A binder for this site on an ArsR family transcriptional regulator has to cover a largely polar helical surface, replacing the water around serines, glutamines and basic side chains while also fitting against a few hydrophobic ones. Nothing was assayed, and all structures and effects on binding are a model's predictions.

Target sequence: MPACCPPAEPMPPVPREEGEQGEQLARLAKALAHPARVAIIRLLVRHEGCIVGEIVDELPLAQSTISQHLKQLKDAGLVRGEVDGPRICYCVEPGAVALFKALVAAL

Starting minibinder, 88 residues: GPPGGEDSANTKKIQALLLKLKKLVGPEEGPDAEMFNKNFNPKAMSKEEILDFVDVMDEDANLEGKSEKDIKEARKVIAEIRKLLKAQ

Co-folded model of the target and the binder:
């Protein structure tokens, strides 16, 4: 089946200033600092995008709880959601994951 | 276990507190709020689901942008929910 998400965005540039790097790293790290959000990221990578119902089927969490975790991942730029009629398709932003790895490597 | 084996005052109190928590610090507008509200059902939540829910609602990222008064009251509500679940 085709992936339900549009093509991925390229990795954003690493900020040049150390202070800005630290702020961005902290924001991304905070978004990942929950096992449920790590599990959601893994599901989205494995399935090449998911609707919320697919995530709910795999995790022992209420749907409203999953919605809040997804919102935190979206706000950090690690995940995007595409509204398509009655559903939202959620996808990992591989560029944001690559940026997080680059920021950690620059420590 | 499933809710309703024996309804208790604590079960109904926890459900009312969950509704209060949503009003204080739940998402307010937009598609995320619509999705959250559409599927928010305290009566269908197990003890473990309630604990997971209050944990995500207590995170600083969810509380960002809420008033200090609402945050203080929300954390008081969360503490009461946790206490009632422990008392069982």
């Amino acid at each position: 089946m085709p992936a339900c998400c549009p093509p991925a965005e390229p990795m954003p540039p690493v900020p040049r200033e150390e202070g800005e790097q630290g702020e961005q790293l902290a924001r991304l790290a905070k978004a990942l600092a929950h096992p449920a959000r790590v599990a959601i990221i893994r599901l989205l990578v494995r399935h090449e995008g998911c609707i919320v119902g697919e995530i709910v089927d795999e995790l022992p969490l209420a749907q409203s709880t999953i919605s809040q975790h997804l919102k935190q991942l979206k706000d950090a730029g690690l995940v995007r959601g595409e509204v398509d009629g009655p559903r939202i398709c959620y996808c990992v932003e591989p560029g944001a994951v690559a940026l997080f790895k680059a920021l950690v490597a620059a420590l | 276990g499933p809710p309703g084996g024996e309804d208790s005052a604590n079960t109904k109190k926890i459900q009312a507190l969950l509704l209060k928590l949503k009003k204080l610090v739940g998402p307010e507008e937009g598609p995320d709020a619509e999705m959250f509200n559409k599927n928010f059902n305290p009566k269908a939540m197990s003890k473990e689901e309630i604990l997971d829910f209050v944990d995500v609602m207590d995170e600083d990222a969810n509380l960002e942008g809420k008033s200090e008064k609402d945050i203080k009251e929300a954390r008081k509500v969360i503490a009461e929910i946790r206490k009632l679940l422990k008392a069982q």

The starting binder engaged mainly through its second and third helices and nearby loops. Each mutant changed the binder and was compared with the template, the best design at that point.

The first mutant carried N62S, at a loop asparagine that hydrogen-bonded to target Q68. The predicted effect was positive, and it became the template. Serine kept that bond, settled against Q68 and also bonded to target Q72, although binder P27 and F36 lost contact with Q68. The shorter side chain probably fitted the two glutamines better.

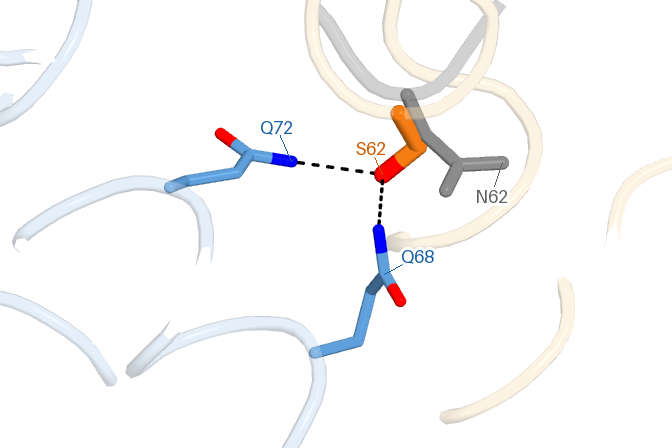
N62S beside target Q68 and Q72, with the old side chain gray, the new one orange and target residues blue. Throughout, dashed lines are the polar contacts of just the one model drawn; only those that persist from model to model count as bonds in the text.

P31V replaced a helix 2 proline that rested on target I88. The modelled interaction was essentially unchanged, so proline stayed. Valine leaned on the same isoleucine, and contacts gained elsewhere brought no evident benefit.

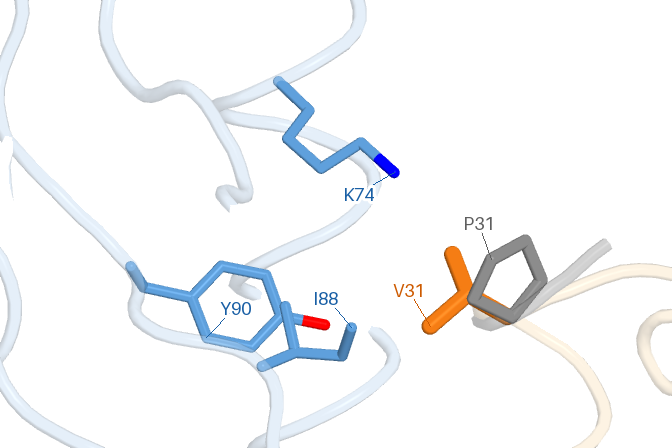
P31V with target K74, I88 and Y90.

F36S removed a helix 2 ring that lay against target S64. This mutant scored above the template and replaced it. Serine only grazed target S64 and S67, but binder M35 gained a backbone hydrogen bond to target Q63, and binder F53 reached S64. The benefit may have come from these neighbors settling in.

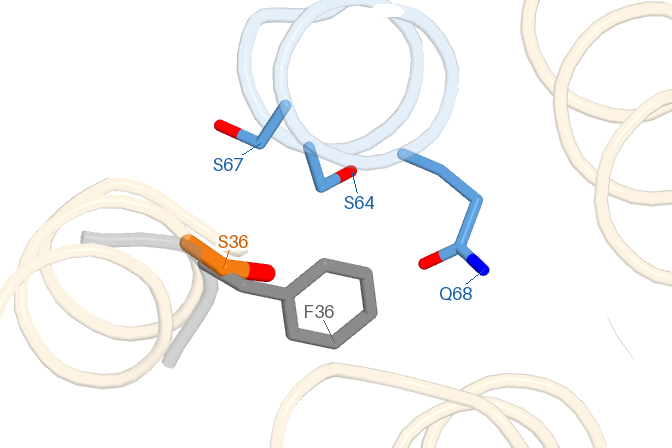
F36S near target S64, S67 and Q68.

Binder N39, in helix 2, touched and hydrogen-bonded to target Q63. N39I gave a predicted loss and was dropped. Isoleucine kept the contact without the bond, and binder M35 lost its backbone bond to Q63 too, suggesting that this glutamine needs polar partners.

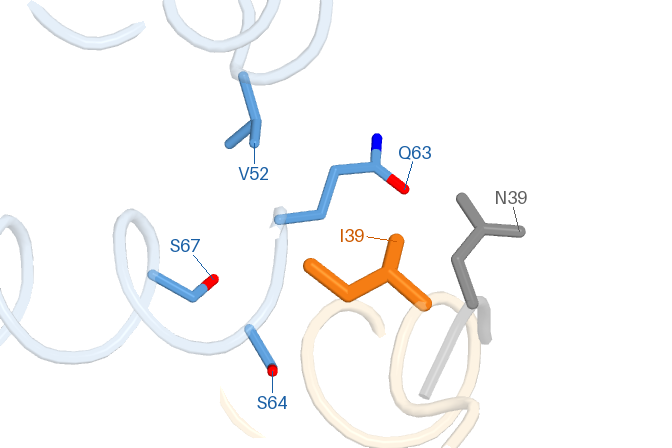
N39I among target V52, Q63, S64 and S67.

G26H added a side chain to a loop glycine that brushed target Q68. The modelled interaction got much weaker. Histidine lay against Q68, while the backbone bond from binder M35 to target Q63 disappeared. The loop may depend on glycine's small size or flexibility.

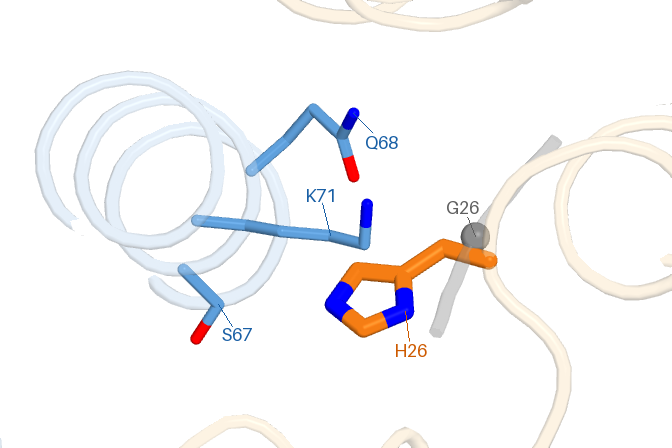
G26H beside target S67, Q68 and K71.

E59W replaced the loop glutamate that formed a salt bridge with target R37. The predicted loss was large. Tryptophan could not be placed reliably, so its contacts are unknown, but a neutral ring cannot supply that charge pair.

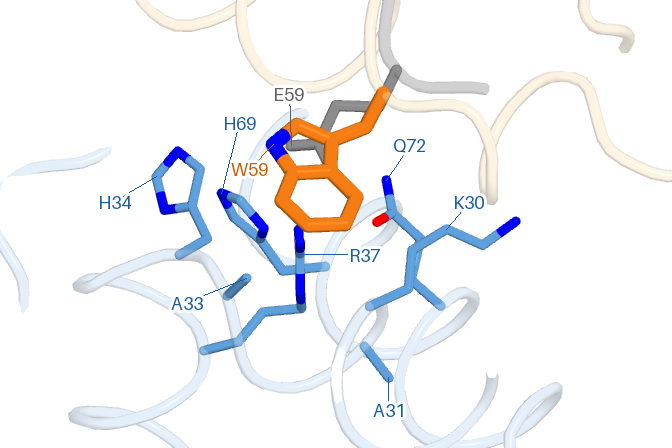
E59W with target residues including K30, H34, R37 and H69.

S62T added a methyl group to the serine that bonded to target Q68 and Q72. It scored far below the template. Threonine kept both bonds, and only the contact between binder M35 and target Y90 was lost. Branching might strain the loop, but the contacts do not explain so large a drop.

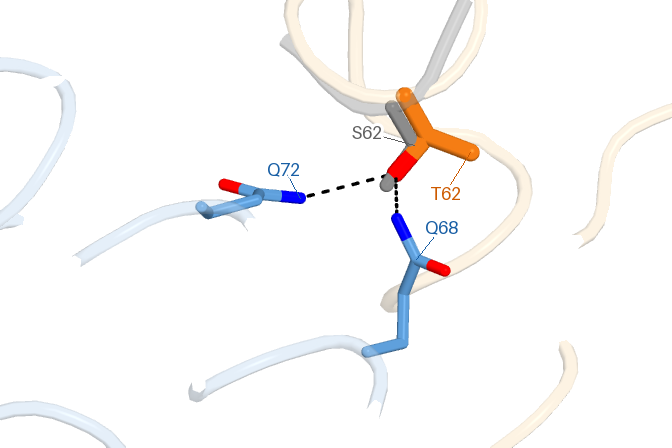
S62T beside target Q68 and Q72.

E59D shortened the acid paired with target R37. The predicted effect was strongly negative. The salt bridge nevertheless survived, and binder D55 and A61 gained contacts with target H34 and K30, respectively. Charge alone seemed insufficient; perhaps the shorter acid pulled the loop out of position.

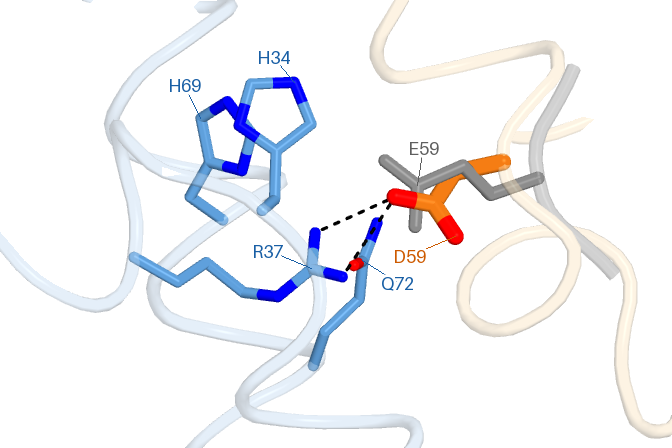
E59D among target H34, R37, H69 and Q72.

E49Q neutralized a helix 3 glutamate in faint contact with target A62 and T65. It brought a predicted gain and was carried forward. Glutamine lightly touched those residues plus target P60 and L61, and new contacts elsewhere included a backbone bond from binder V25 to target Q68. An amide probably costs less than a charge beside this mostly nonpolar loop.

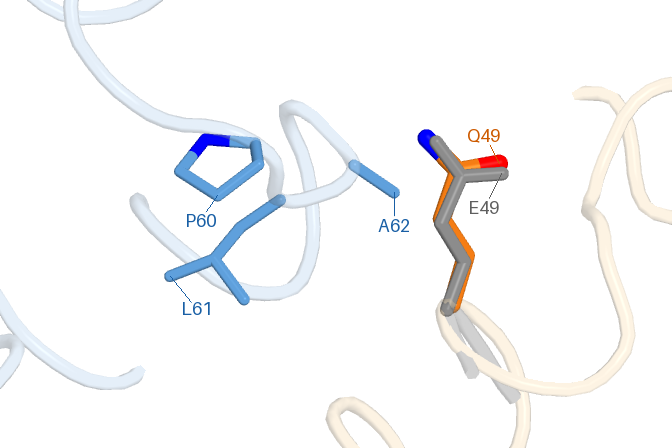
E49Q near target P60, L61 and A62.

G26L, P27Q and S36H came together. The glycine had skimmed target Q68, the proline rested on target K71, and the serine grazed target S64 and S67. The combination was predicted to destabilize the complex and was set aside. Leucine and glutamine kept the old contacts and histidine pressed on S67, but backbone bonds from binder V25 and D32 to target Q68 and S67 were lost. No single change could be blamed.

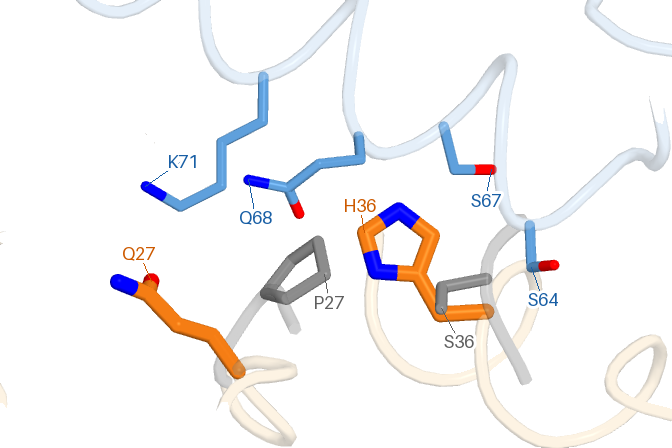
P27Q and S36H with target S64, S67, Q68 and K71.

Q49D put a short acid where glutamine had skirted target P60, L61, A62 and T65. The modelled interaction got weaker. Aspartate sat against A62, while binder D32 and M35 lost backbone bonds to the target. With both acids now below glutamine, this position appeared to prefer a neutral group.

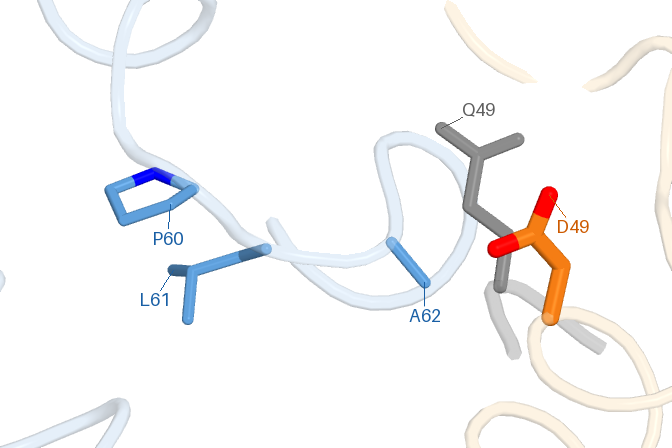
Q49D near target P60, L61 and A62.

E59S exchanged the acidic partner of target R37 for a small hydroxyl side chain. The result was a predicted loss. Serine hydrogen-bonded to target Q72 instead, which apparently did not repay the missing salt bridge.

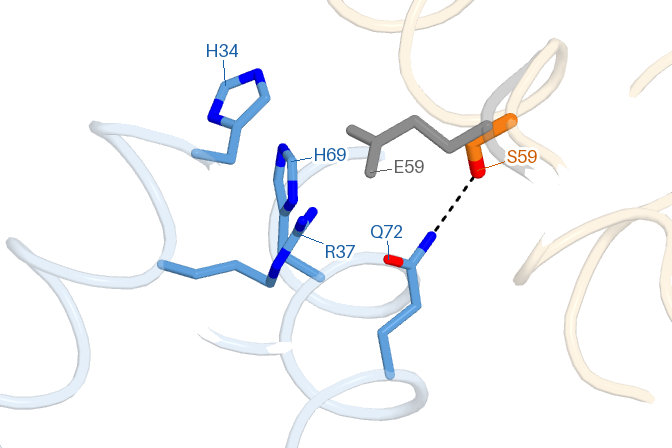
E59S with target H34, R37, H69 and Q72.

E59R reversed the charge facing target R37, and the mutant scored far below the template. The model gave the new arginine no dependable position. Repulsion between the two positive charges is a plausible cause.

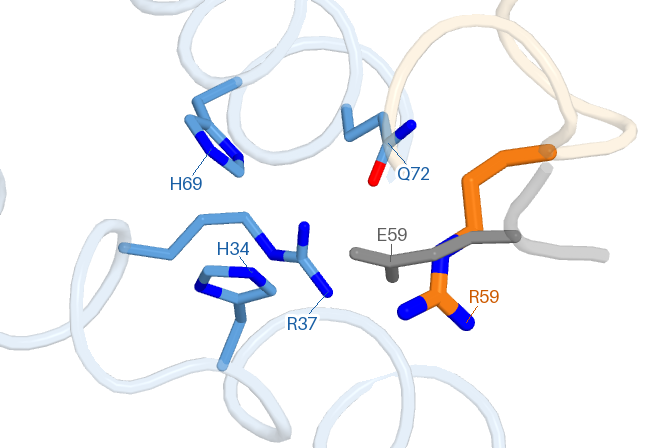
E59R near target H34, R37, H69 and Q72.

E59D was tried again on the template containing Q49, where glutamate still paired with target R37. The predicted effect was negative, though less so than before. Aspartate held the bridge and added a hydrogen bond to target Q72, so the contacts did not explain the loss; glutamate's extra reach remained a likely factor.

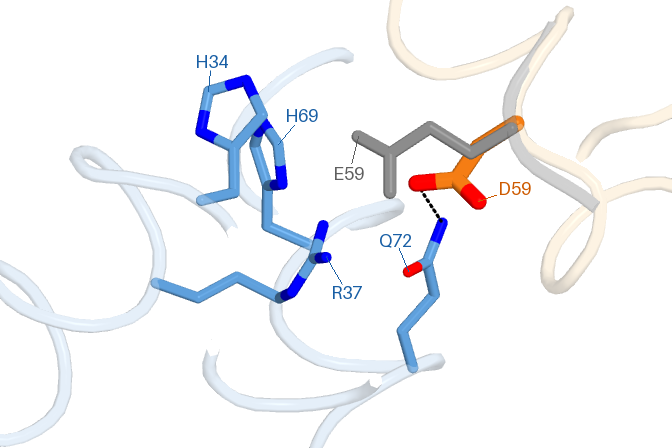
E59D beside target H34, R37, H69 and Q72.

E59N offered target R37 a short amide in place of its acidic partner. The modelled interaction became much weaker. Asparagine only brushed target Q72, and binder S62 no longer nestled against target Q68. A new salt bridge from binder D60 to target K30 did not compensate, probably because position 59 had lost both charge and length.

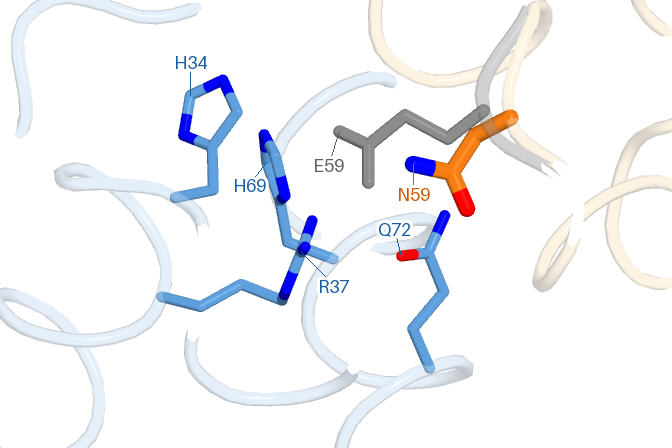
E59N among target H34, R37, H69 and Q72.

M35E altered a helix 2 methionine that lay among target V52, Q63, I66, S67, L70 and Y90, with a backbone bond to Q63. It was predicted to destabilize the complex. Glutamate kept that bond but rested only on target V52 and I88. This largely hydrophobic patch probably accommodates a carboxylate poorly.

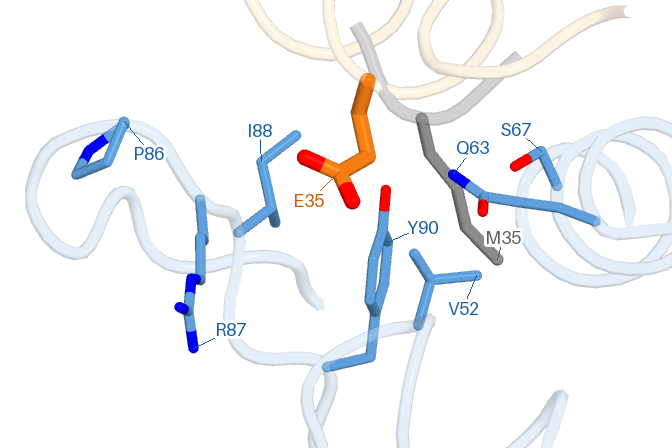
M35E with target residues including V52, Q63, I88 and Y90.

D32E, S36F and F53Q were made together. The aspartate had touched target K71, formed a salt bridge with K74, and bonded to Y90 and, through the backbone, S67. The serine had grazed target S64 and S67, and the helix 3 phenylalanine lay on S64. The modelled interaction got stronger, and all three changes were kept. Binder E32 retained the K74 and Y90 bonds while lying along target L70, K71 and Y90. Binder F36 covered target S64 and Q68, and binder Q53 hydrogen-bonded to target S64, T65 and Q68. Their contributions were not separated, though the ring at 36, earlier better removed, may fit more easily without another at 53.

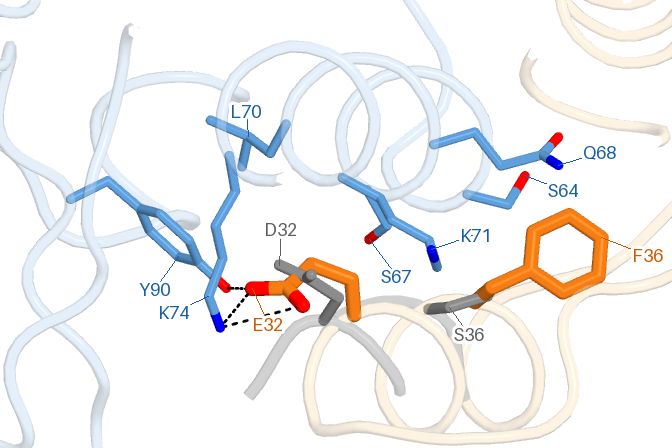
D32E and S36F with target S64, Q68, L70, K71, K74 and Y90.

E32M put an uncharged chain of similar length in place of the glutamate bonded to target K74 and Y90. A large predicted loss followed, and glutamate stayed. Methionine touched target L70, K71, K74 and Y90 but made neither the salt bridge nor the hydrogen bond, suggesting that the carboxylate mattered more than filling the space.

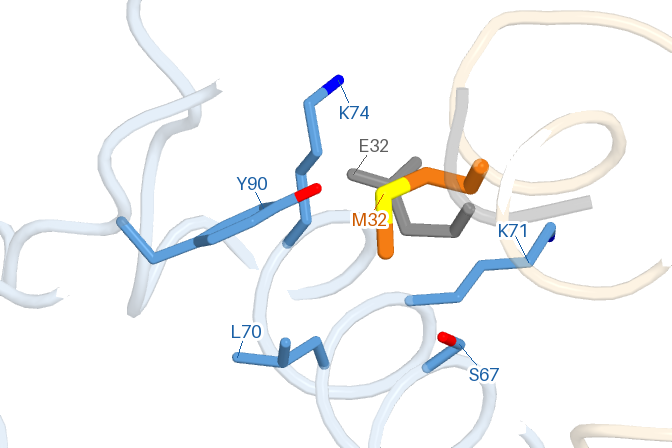
E32M among target S67, L70, K71, K74 and Y90.

The best design carried D32E, E49Q, F53Q and N62S, with F36 restored, and scored far above the start with a confidently predicted interface.

Final sequence: GPPGGEDSANTKKIQALLLKLKKLVGPEEGPEAEMFNKNFNPKAMSKEQILDQVDVMDEDASLEGKSEKDIKEARKVIAEIRKLLKAQ

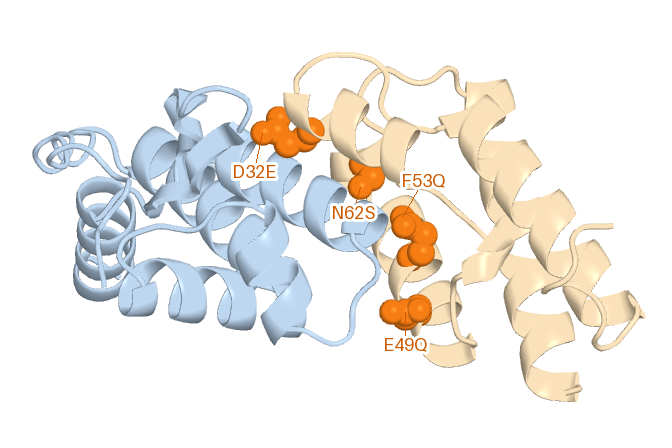
The final complex, with the target pale blue, the binder pale orange and side chains that differ from the start as orange spheres.

The predictions favored a binder anchored by two glutamates, E32 against target K74 and Y90 and E59 against target R37. Position 59 appeared to need both charge and length, since every replacement scored lower. Methionine at binder position 35 suited the hydrophobic patch around target V52 and Y90. Neutral polar binder residues suited much of the rest: N39 beside target Q63, Q49 beside target L61 and A62, and S62 beside target Q72. Binder Q53, bonding to target S64, T65 and Q68, was favored as part of a set with E32 and F36.

The predictions argued against acids at binder positions 35 and 49, hydrophobic replacements at 32 and 39, bulk at 26 and branching at 62. They also warned against judging by contacts alone, since aspartate at 59 and threonine at 62 kept their bonds and still gave predicted losses.